# Mutations in a minibinder designed against acyloxyacyl hydrolase

Target, acyloxyacyl hydrolase from Calditrichota: MSRGLSINTVVRLSLVMSFLIFGKICAQEAHQLNLSVTLSGHIFIGVGYTYSFDQNWQAGATVLLAPETGLPFAFNIGGGYLSNGQNWRARLWGEYMIIASPPDPDKRKILPMINFVPGVVYYDGKHNEYSAEVWLSYLPVQKKFAPTGLEFQYGRHF

Starting binder: RRRERLERFYERYLRLWYEIVFGDDYDLSDDEFDEFLIFSISFESYYLLARIFDALGIDEDDDFFDRLLDYFERRYERFRRRR

Structure prediction before any mutation:
Amino acid sequence: MSRGLSINTVVRLSLVMSFLIFGKICAQEAHQLNLSVTLSGHIFIGVGYTYSFDQNWQAGATVLLAPETGLPFAFNIGGGYLSNGQNWRARLWGEYMIIASPPDPDKRKILPMINFVPGVVYYDGKHNEYSAEVWLSYLPVQKKFAPTGLEFQYGRHF
Amino acid sequence: RRRERLERFYERYLRLWYEIVFGDDYDLSDDEFDEFLIFSISFESYYLLARIFDALGIDEDDDFFDRLLDYFERRYERFRRRR
Repeated sequence: MSRGLSINTVVRLSLVMSFLIFGKICAQEAHQLNLSVTLSGHIFIGVGYTYSFDQNWQAGATVLLAPETGLPFAFNIGGGYLSNGQNWRARLWGEYMIIASPPDPDKRKILPMINFVPGVVYYDGKHNEYSAEVWLSYLPVQKKFAPTGLEFQYGRHF
Repeated sequence: RRRERLERFYERYLRLWYEIVFGDDYDLSDDEFDEFLIFSISFESYYLLARIFDALGIDEDDDFFDRLLDYFERRYERFRRRR
């Protein structure tokens, strides 16, 4: 077809296909609310959200709070790959994180981290997910790779 | 109570942790840095366990937890002095 479909027709068809694909993804319980405990200098308690694009690829964000004087907190955002498997799966997660308000309130700082977060995930086949993972951090200021933390997480699929 | 001693030490530990992990000028060898990370995870595990037992109302063996805290304070001082 030398004068094929108009640009407006291609755009409309693309939008319709996008809505159909998005609706199908939403119907697959692609959402997950997470509760975590992390040992990483602080002991953080985290609440997070993960969205699964398909059975292998995810993205999410977590807010972390340490129950200490000054209430240090952290926020991360990232994504990862979850291996194939019925119950036991491996996850490779990468994230950008900031830690705010260290224990000395006179020296409040926002400290960046880049974490590579390999882990093991157990899914019970219903709605519950459990994981254990290690923070392998590249610290941009120090330019060092370091295993800075250990994390345990519970996730509820919905 | 032992809780006050533990919380005060935890605050000192956190300052050292930030100085070692985020500090630009801290000169530890790779072996010393690995040693610190092991100490860090060990102490944080102890601290978490102590907080959980306290929250559940479980009486700790005073001698055991006191010896562990003494050990962690001694390890902390070795790292602090190497700055």

All structures and binding effects described here were predicted by computation, and none was measured experimentally.

## 1. Tyr10Phe

Tyr10Phe left predicted affinity essentially unchanged, and the starting design remained the current lead. In binder helix 1, Tyr10 had hydrogen-bonded to the target backbone at Gly41 and Ile43, and had both hydrogen-bonded to and rested against target Glu68. Phenylalanine, lacking the hydroxyl, lay against target Thr69 instead. New contacts elsewhere, including a hydrogen bond from binder Tyr47 to target Glu68, may have offset the loss.

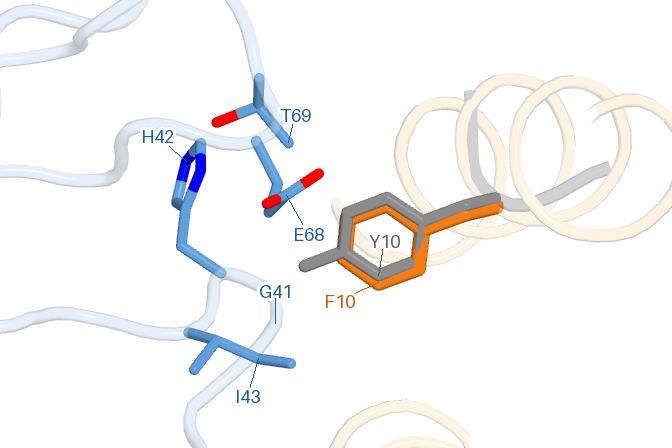
Tyr10Phe, with the old side chain in gray, the new one in orange, and target Gly41, His42, Ile43, Glu68 and Thr69 in blue. These views use one predicted model apiece and draw its polar contacts as dashes; some don't hold up in repeat predictions, and the text doesn't count them.

## 2. Trp17Phe

The Trp17Phe variant was predicted to bind worse and was discarded. Trp17, in helix 1, had covered target Ser40 and Gly41. Glycine leaves its backbone accessible to a broad, flat ring, which may favor tryptophan here. Phe17 could not be placed reliably, however, so this explanation remained tentative.

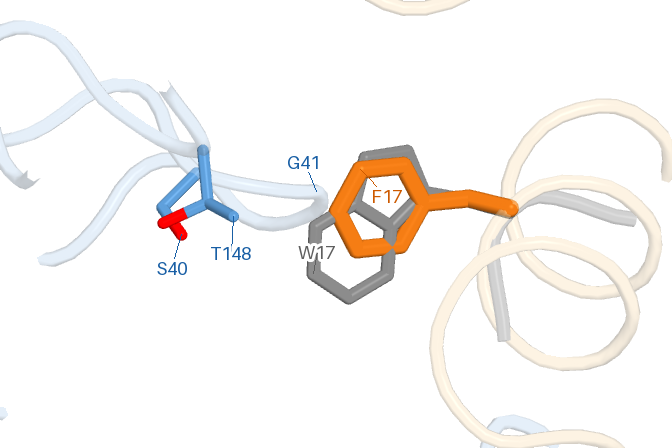
Trp17Phe, shown with target Ser40, Gly41 and Thr148.

## 3. Asp34Val

Predicted affinity increased with Asp34Val, and this variant became the current lead. Asp34, in helix 2, had made no stable contact with the target, whereas valine settled against target Ala146 and Pro147. These nonpolar strand residues probably suited a hydrocarbon side chain better than a carboxylate, which is costly to remove from water. Elsewhere, the backbone of binder Gly23 gained a hydrogen bond to target Gln142, while binder Tyr10 exchanged its contacts with target Gly41 and Glu68 for packing against Thr69.

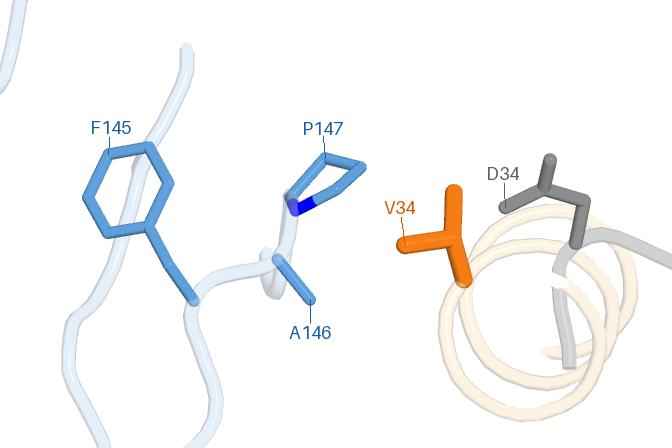
Asp34Val, shown with target Phe145, Ala146 and Pro147.

## 4. Ile20Leu

Ile20Leu was predicted to bind about as well as the current lead and was not retained. Ile20, in helix 1, had only grazed target Gln142, and leucine found no lasting partner, consistent with a peripheral position. Binder Phe22 gained contact with target Ser101 and Lys109, but the hydrogen bond from binder Gly23 to target Gln142 was lost, as was the contact between binder Leu14 and target His42.

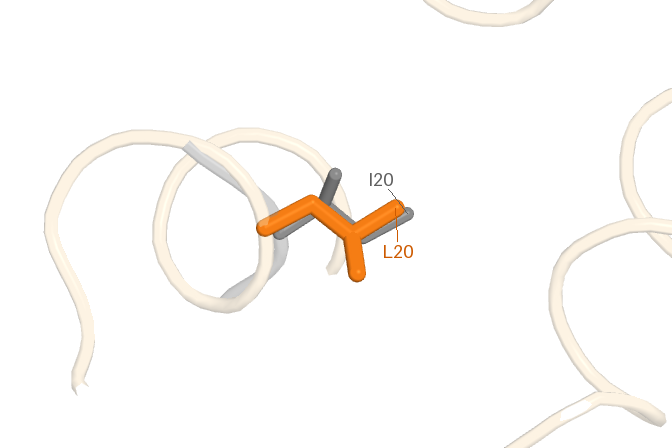
Ile20Leu, with no target residue near enough to be drawn.

## 5. Glu44Asn

Glu44Asn gave a better predicted binder and joined Asp34Val in the current lead. Like the glutamate, Asn44 in helix 2 hydrogen-bonded to the target backbone at Ser40 and Gly41 and touched Leu39, but its other packing moved from Gly41 to His42 and Ile43. The shorter, neutral amide plausibly satisfied this loop's backbone without burying a charge. Binder Tyr13, Val21 and Phe22 also gained contact with target Gly41, Leu111 and Ser101, respectively, although binder Leu37 lost contact with target Pro147.

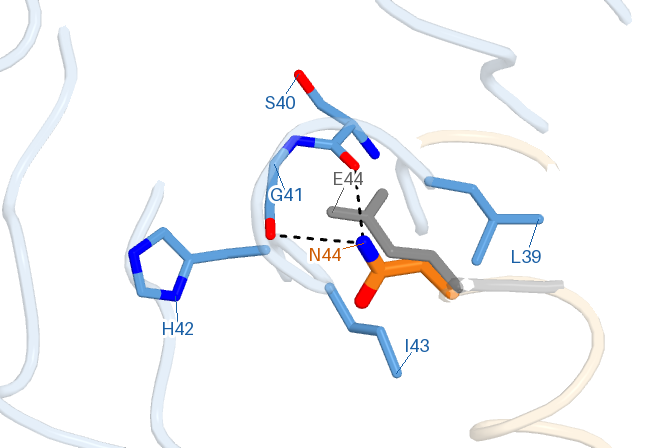
Glu44Asn, shown with the target segment from Leu39 to Ile43.

## 6. Phe33Glu

With Phe33Glu, predicted affinity decreased sharply, and the mutation was rejected. The Phe33 ring in helix 2 had nestled against target Leu139, Lys144 and Ala146. Glutamate made only glancing contact with target Phe145 and Pro147, and the binder shifted on the target, its Val21 separating from target Leu111 and Gln142. Despite the nearby lysine, no salt bridge to Glu33 appeared. The site therefore seemed to need nonpolar bulk more than a complementary charge.

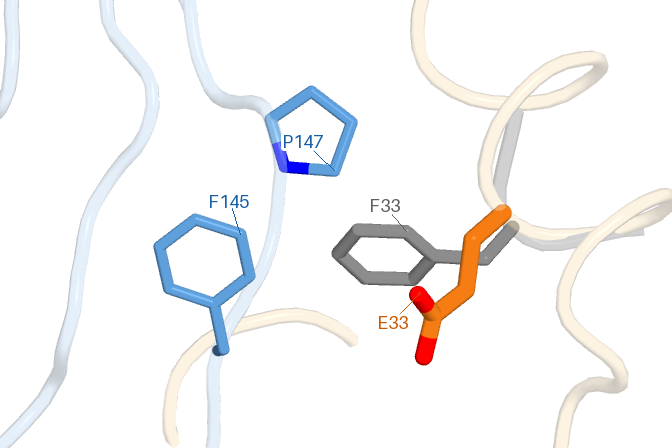
Phe33Glu, with the old binder overlaid on the new pose beside target Phe145 and Pro147.

## 7. Val34Trp

Val34Trp made no appreciable difference to predicted affinity, so valine stayed. Tryptophan lay against the same target residues, Ala146 and Pro147, and reached no new ones. Meanwhile, binder Phe22 lost contact with target Ser101, and binder Asn44 with target His42. A small nonpolar side chain apparently captured most of what this patch offered to helix 2.

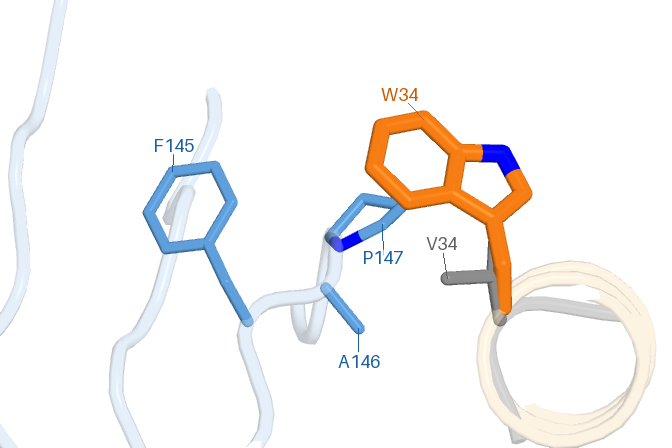
Val34Trp, shown with target Phe145, Ala146 and Pro147.

## 8. Asp30Ser

The Asp30Ser variant was a comparable predicted binder and did not replace the current lead. Asp30, early in helix 2, had formed a salt bridge with target Lys144, which serine scarcely reached. The backbone of binder Phe22 gained a hydrogen bond to target Gln142, while binder Ser40 lost one to the backbone of target Ser40. The salt bridge may have contributed little, as is common for ion pairs that compete with water.

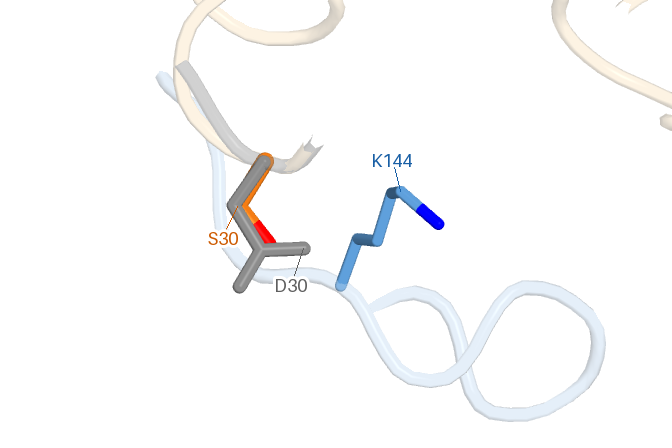
Asp30Ser, shown with target Lys144.

## 9. Ile41Thr

Ile41Thr was predicted to bind far worse and was set aside. From the middle of helix 2, Ile41 had pressed against target Thr148 and Gly149, whereas threonine met Gly149 and Leu150. Binder Tyr18 also lost its hydrogen bond and packing with target His42, and binder Phe33 parted from target Leu139. The smaller, more polar side chain probably covered the target strand less well, with effects that spread to both helices.

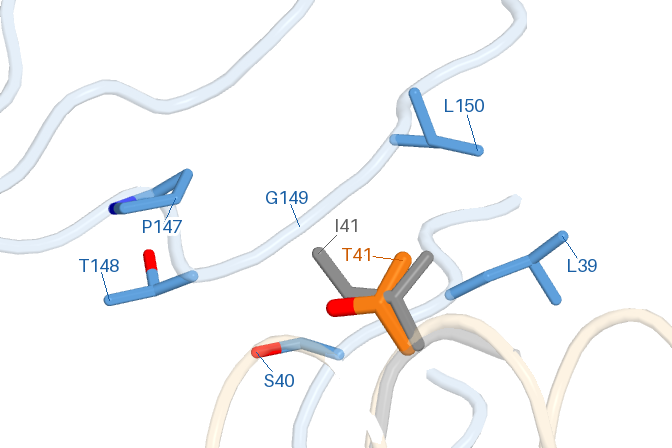
Ile41Thr, shown with target Leu39, Ser40 and Pro147 to Leu150.

## 10. Ile41Leu

Ile41Leu produced a much poorer predicted binder, and isoleucine was kept. Leucine still touched target Gly149 but exchanged Thr148 for Leu39. Binder Val34 lost its packing against target Ala146 and Pro147, and binder Tyr13 no longer touched target Gly41. Threonine had preserved beta-branching, and leucine preserved size and hydrophobicity, yet neither sufficed. Together, these variants suggested that the site depended on the particular shape of isoleucine.

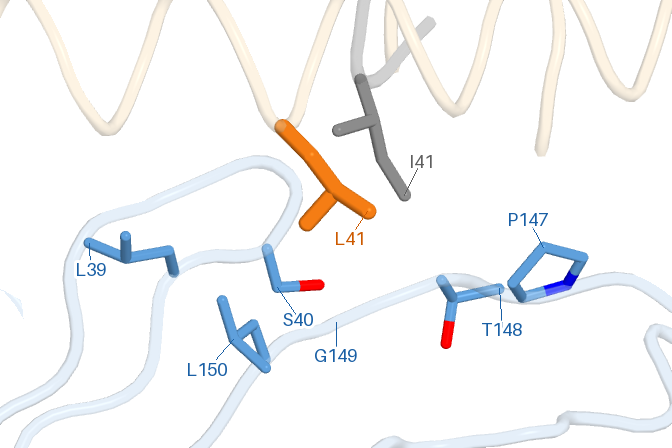
Ile41Leu, shown with target Leu39, Ser40 and Pro147 to Leu150.

## 11. Ile38Val

Predicted affinity held roughly steady with Ile38Val, which was not carried forward. Ile38, in helix 2, had leaned on target Pro147, and the shorter valine merely brushed it. The hydrogen bond from binder Ser40 to the backbone of target Ser40 also disappeared. Neither interaction appeared to be essential.

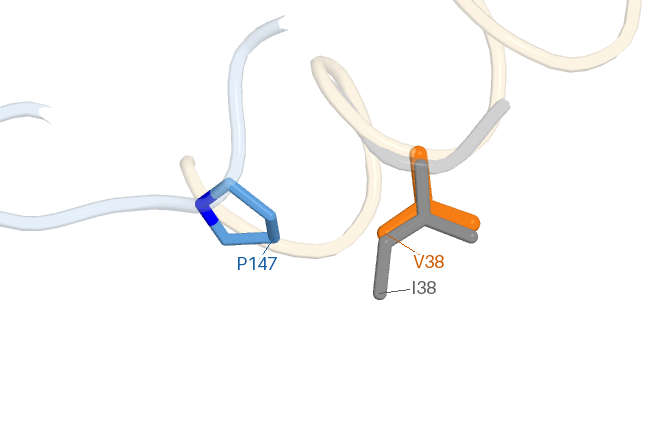
Ile38Val, shown with target Pro147.

## 12. Leu37Asn

The Leu37Asn variant was predicted to bind better and became the current lead. Leu37, in helix 2, had contacted target Ala146, and asparagine kept that contact while also reaching Thr148. Binder Trp17 gained contact with target His42 as binder Leu14 lost it. Binder Val34 withdrew from target Pro147, and binder Ser40 lost its hydrogen bond to the target backbone. An amide may suit the polar surroundings of a threonine, but no hydrogen bond from Asn37 to the target was seen, so the contacts explained the gain only partly.

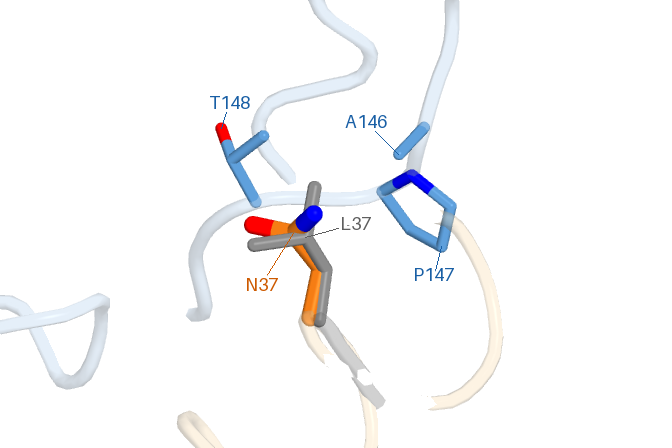
Leu37Asn, shown with target Ala146, Pro147 and Thr148.

## 13. Asp24Glu

Asp24Glu had no clear effect on predicted affinity and was not adopted. Asp24, in the loop between binder helices 1 and 2, had no persistent target contact, and the longer glutamate only skimmed target Val141. Extending the same charge by a methylene group at the edge of the interface seemed to matter little.

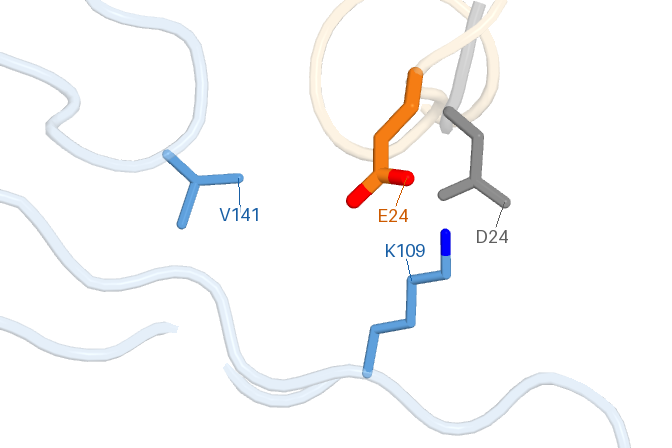
Asp24Glu, shown with target Lys109 and Val141.

## 14. Tyr26Asn

Tyr26Asn was predicted to bind much like the current lead, which stayed in place. Tyr26, in the same binder loop, had not engaged the target consistently, and asparagine made only marginal contact with target Lys144. Binder Asn37 lost its packing against target Thr148 at no evident cost, suggesting that this contact alone did not account for the benefit of Leu37Asn.

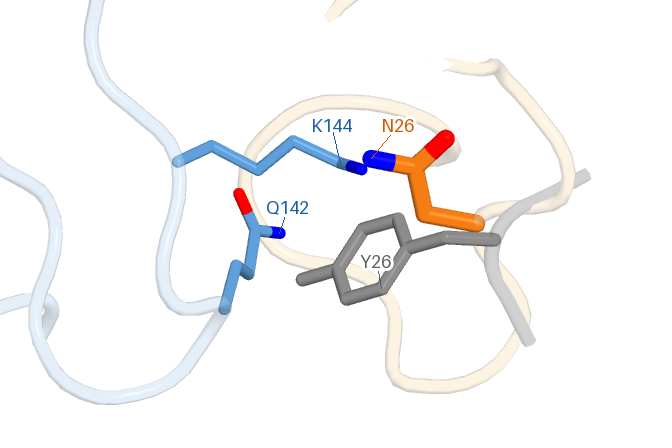
Tyr26Asn, shown with target Gln142 and Lys144.

## 15. Tyr13Gly

Tyr13Gly decreased predicted affinity and was rejected. Tyr13, in helix 1, had hydrogen-bonded to the backbone of target Gly41, whereas glycine made no stable contact. Binder Asn37, Asn44 and Tyr47 also lost packing against target Thr148, His42 and Glu68, respectively, although binder Leu14 regained target His42. The missing hydrogen bond and the low helix propensity of glycine may both have contributed.

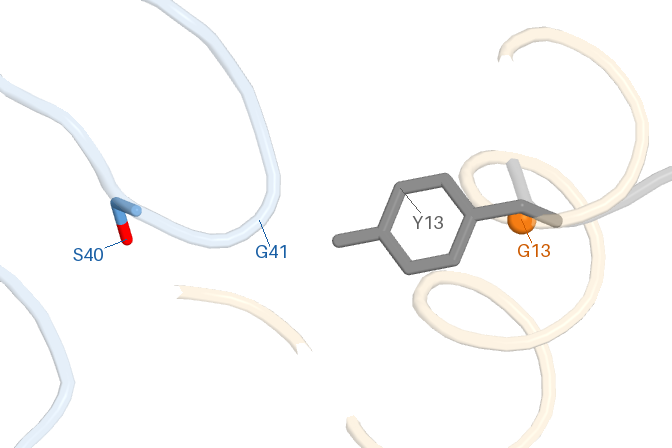
Tyr13Gly, shown with target Ser40 and Gly41.

## Final design and target preferences

The best design, Asp34Val + Leu37Asn + Glu44Asn, was predicted to bind far better than the starting binder, and its interface was modelled with confidence.

Final binder: RRRERLERFYERYLRLWYEIVFGDDYDLSDDEFVEFNIFSISFNSYYLLARIFDALGIDEDDDFFDRLLDYFERRYERFRRRR

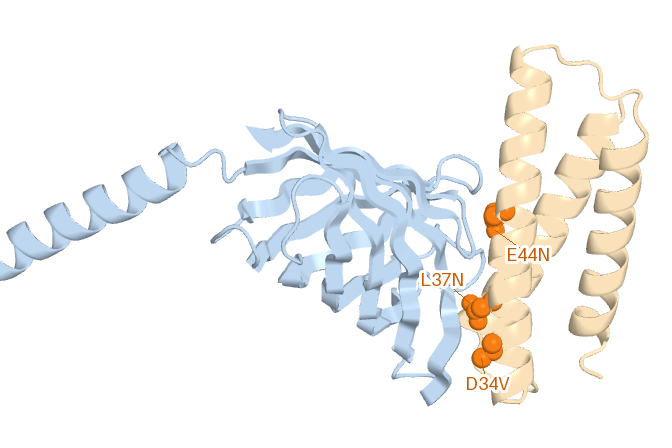
The final complex, with the target in pale blue, the binder in pale orange and the side chains of Asp34Val + Leu37Asn + Glu44Asn as orange spheres.

Along the target strand from Lys144 to Gly149, the predictions favored closely fitted, mostly nonpolar side chains on helix 2. Binder Phe33 and Ile41 were the most sensitive positions tested, apparently requiring nonpolar bulk and the shape of isoleucine, respectively. Position 34 favored a hydrophobic residue, with valine sufficient, whereas position 37 preferred asparagine to leucine.

At the target loop from Ser40 to His42, the predictions favored a neutral amide at binder position 44, a broad aromatic ring at 17 and a hydrogen-bonding tyrosine at 13. Binder Tyr18 against target His42, Val21 and Phe22 against target Leu111, and Leu48 against target Leu39 and Ile43 also formed part of the modelled interface, but were not varied.

The mutations tried at binder positions 10, 20, 24, 26, 30 and 38 made little predicted difference. The changes that the predictions argued against were an acidic residue at 33, 34 or 44, a smaller ring at 17, glycine at 13, and even a conservative replacement of Ile41.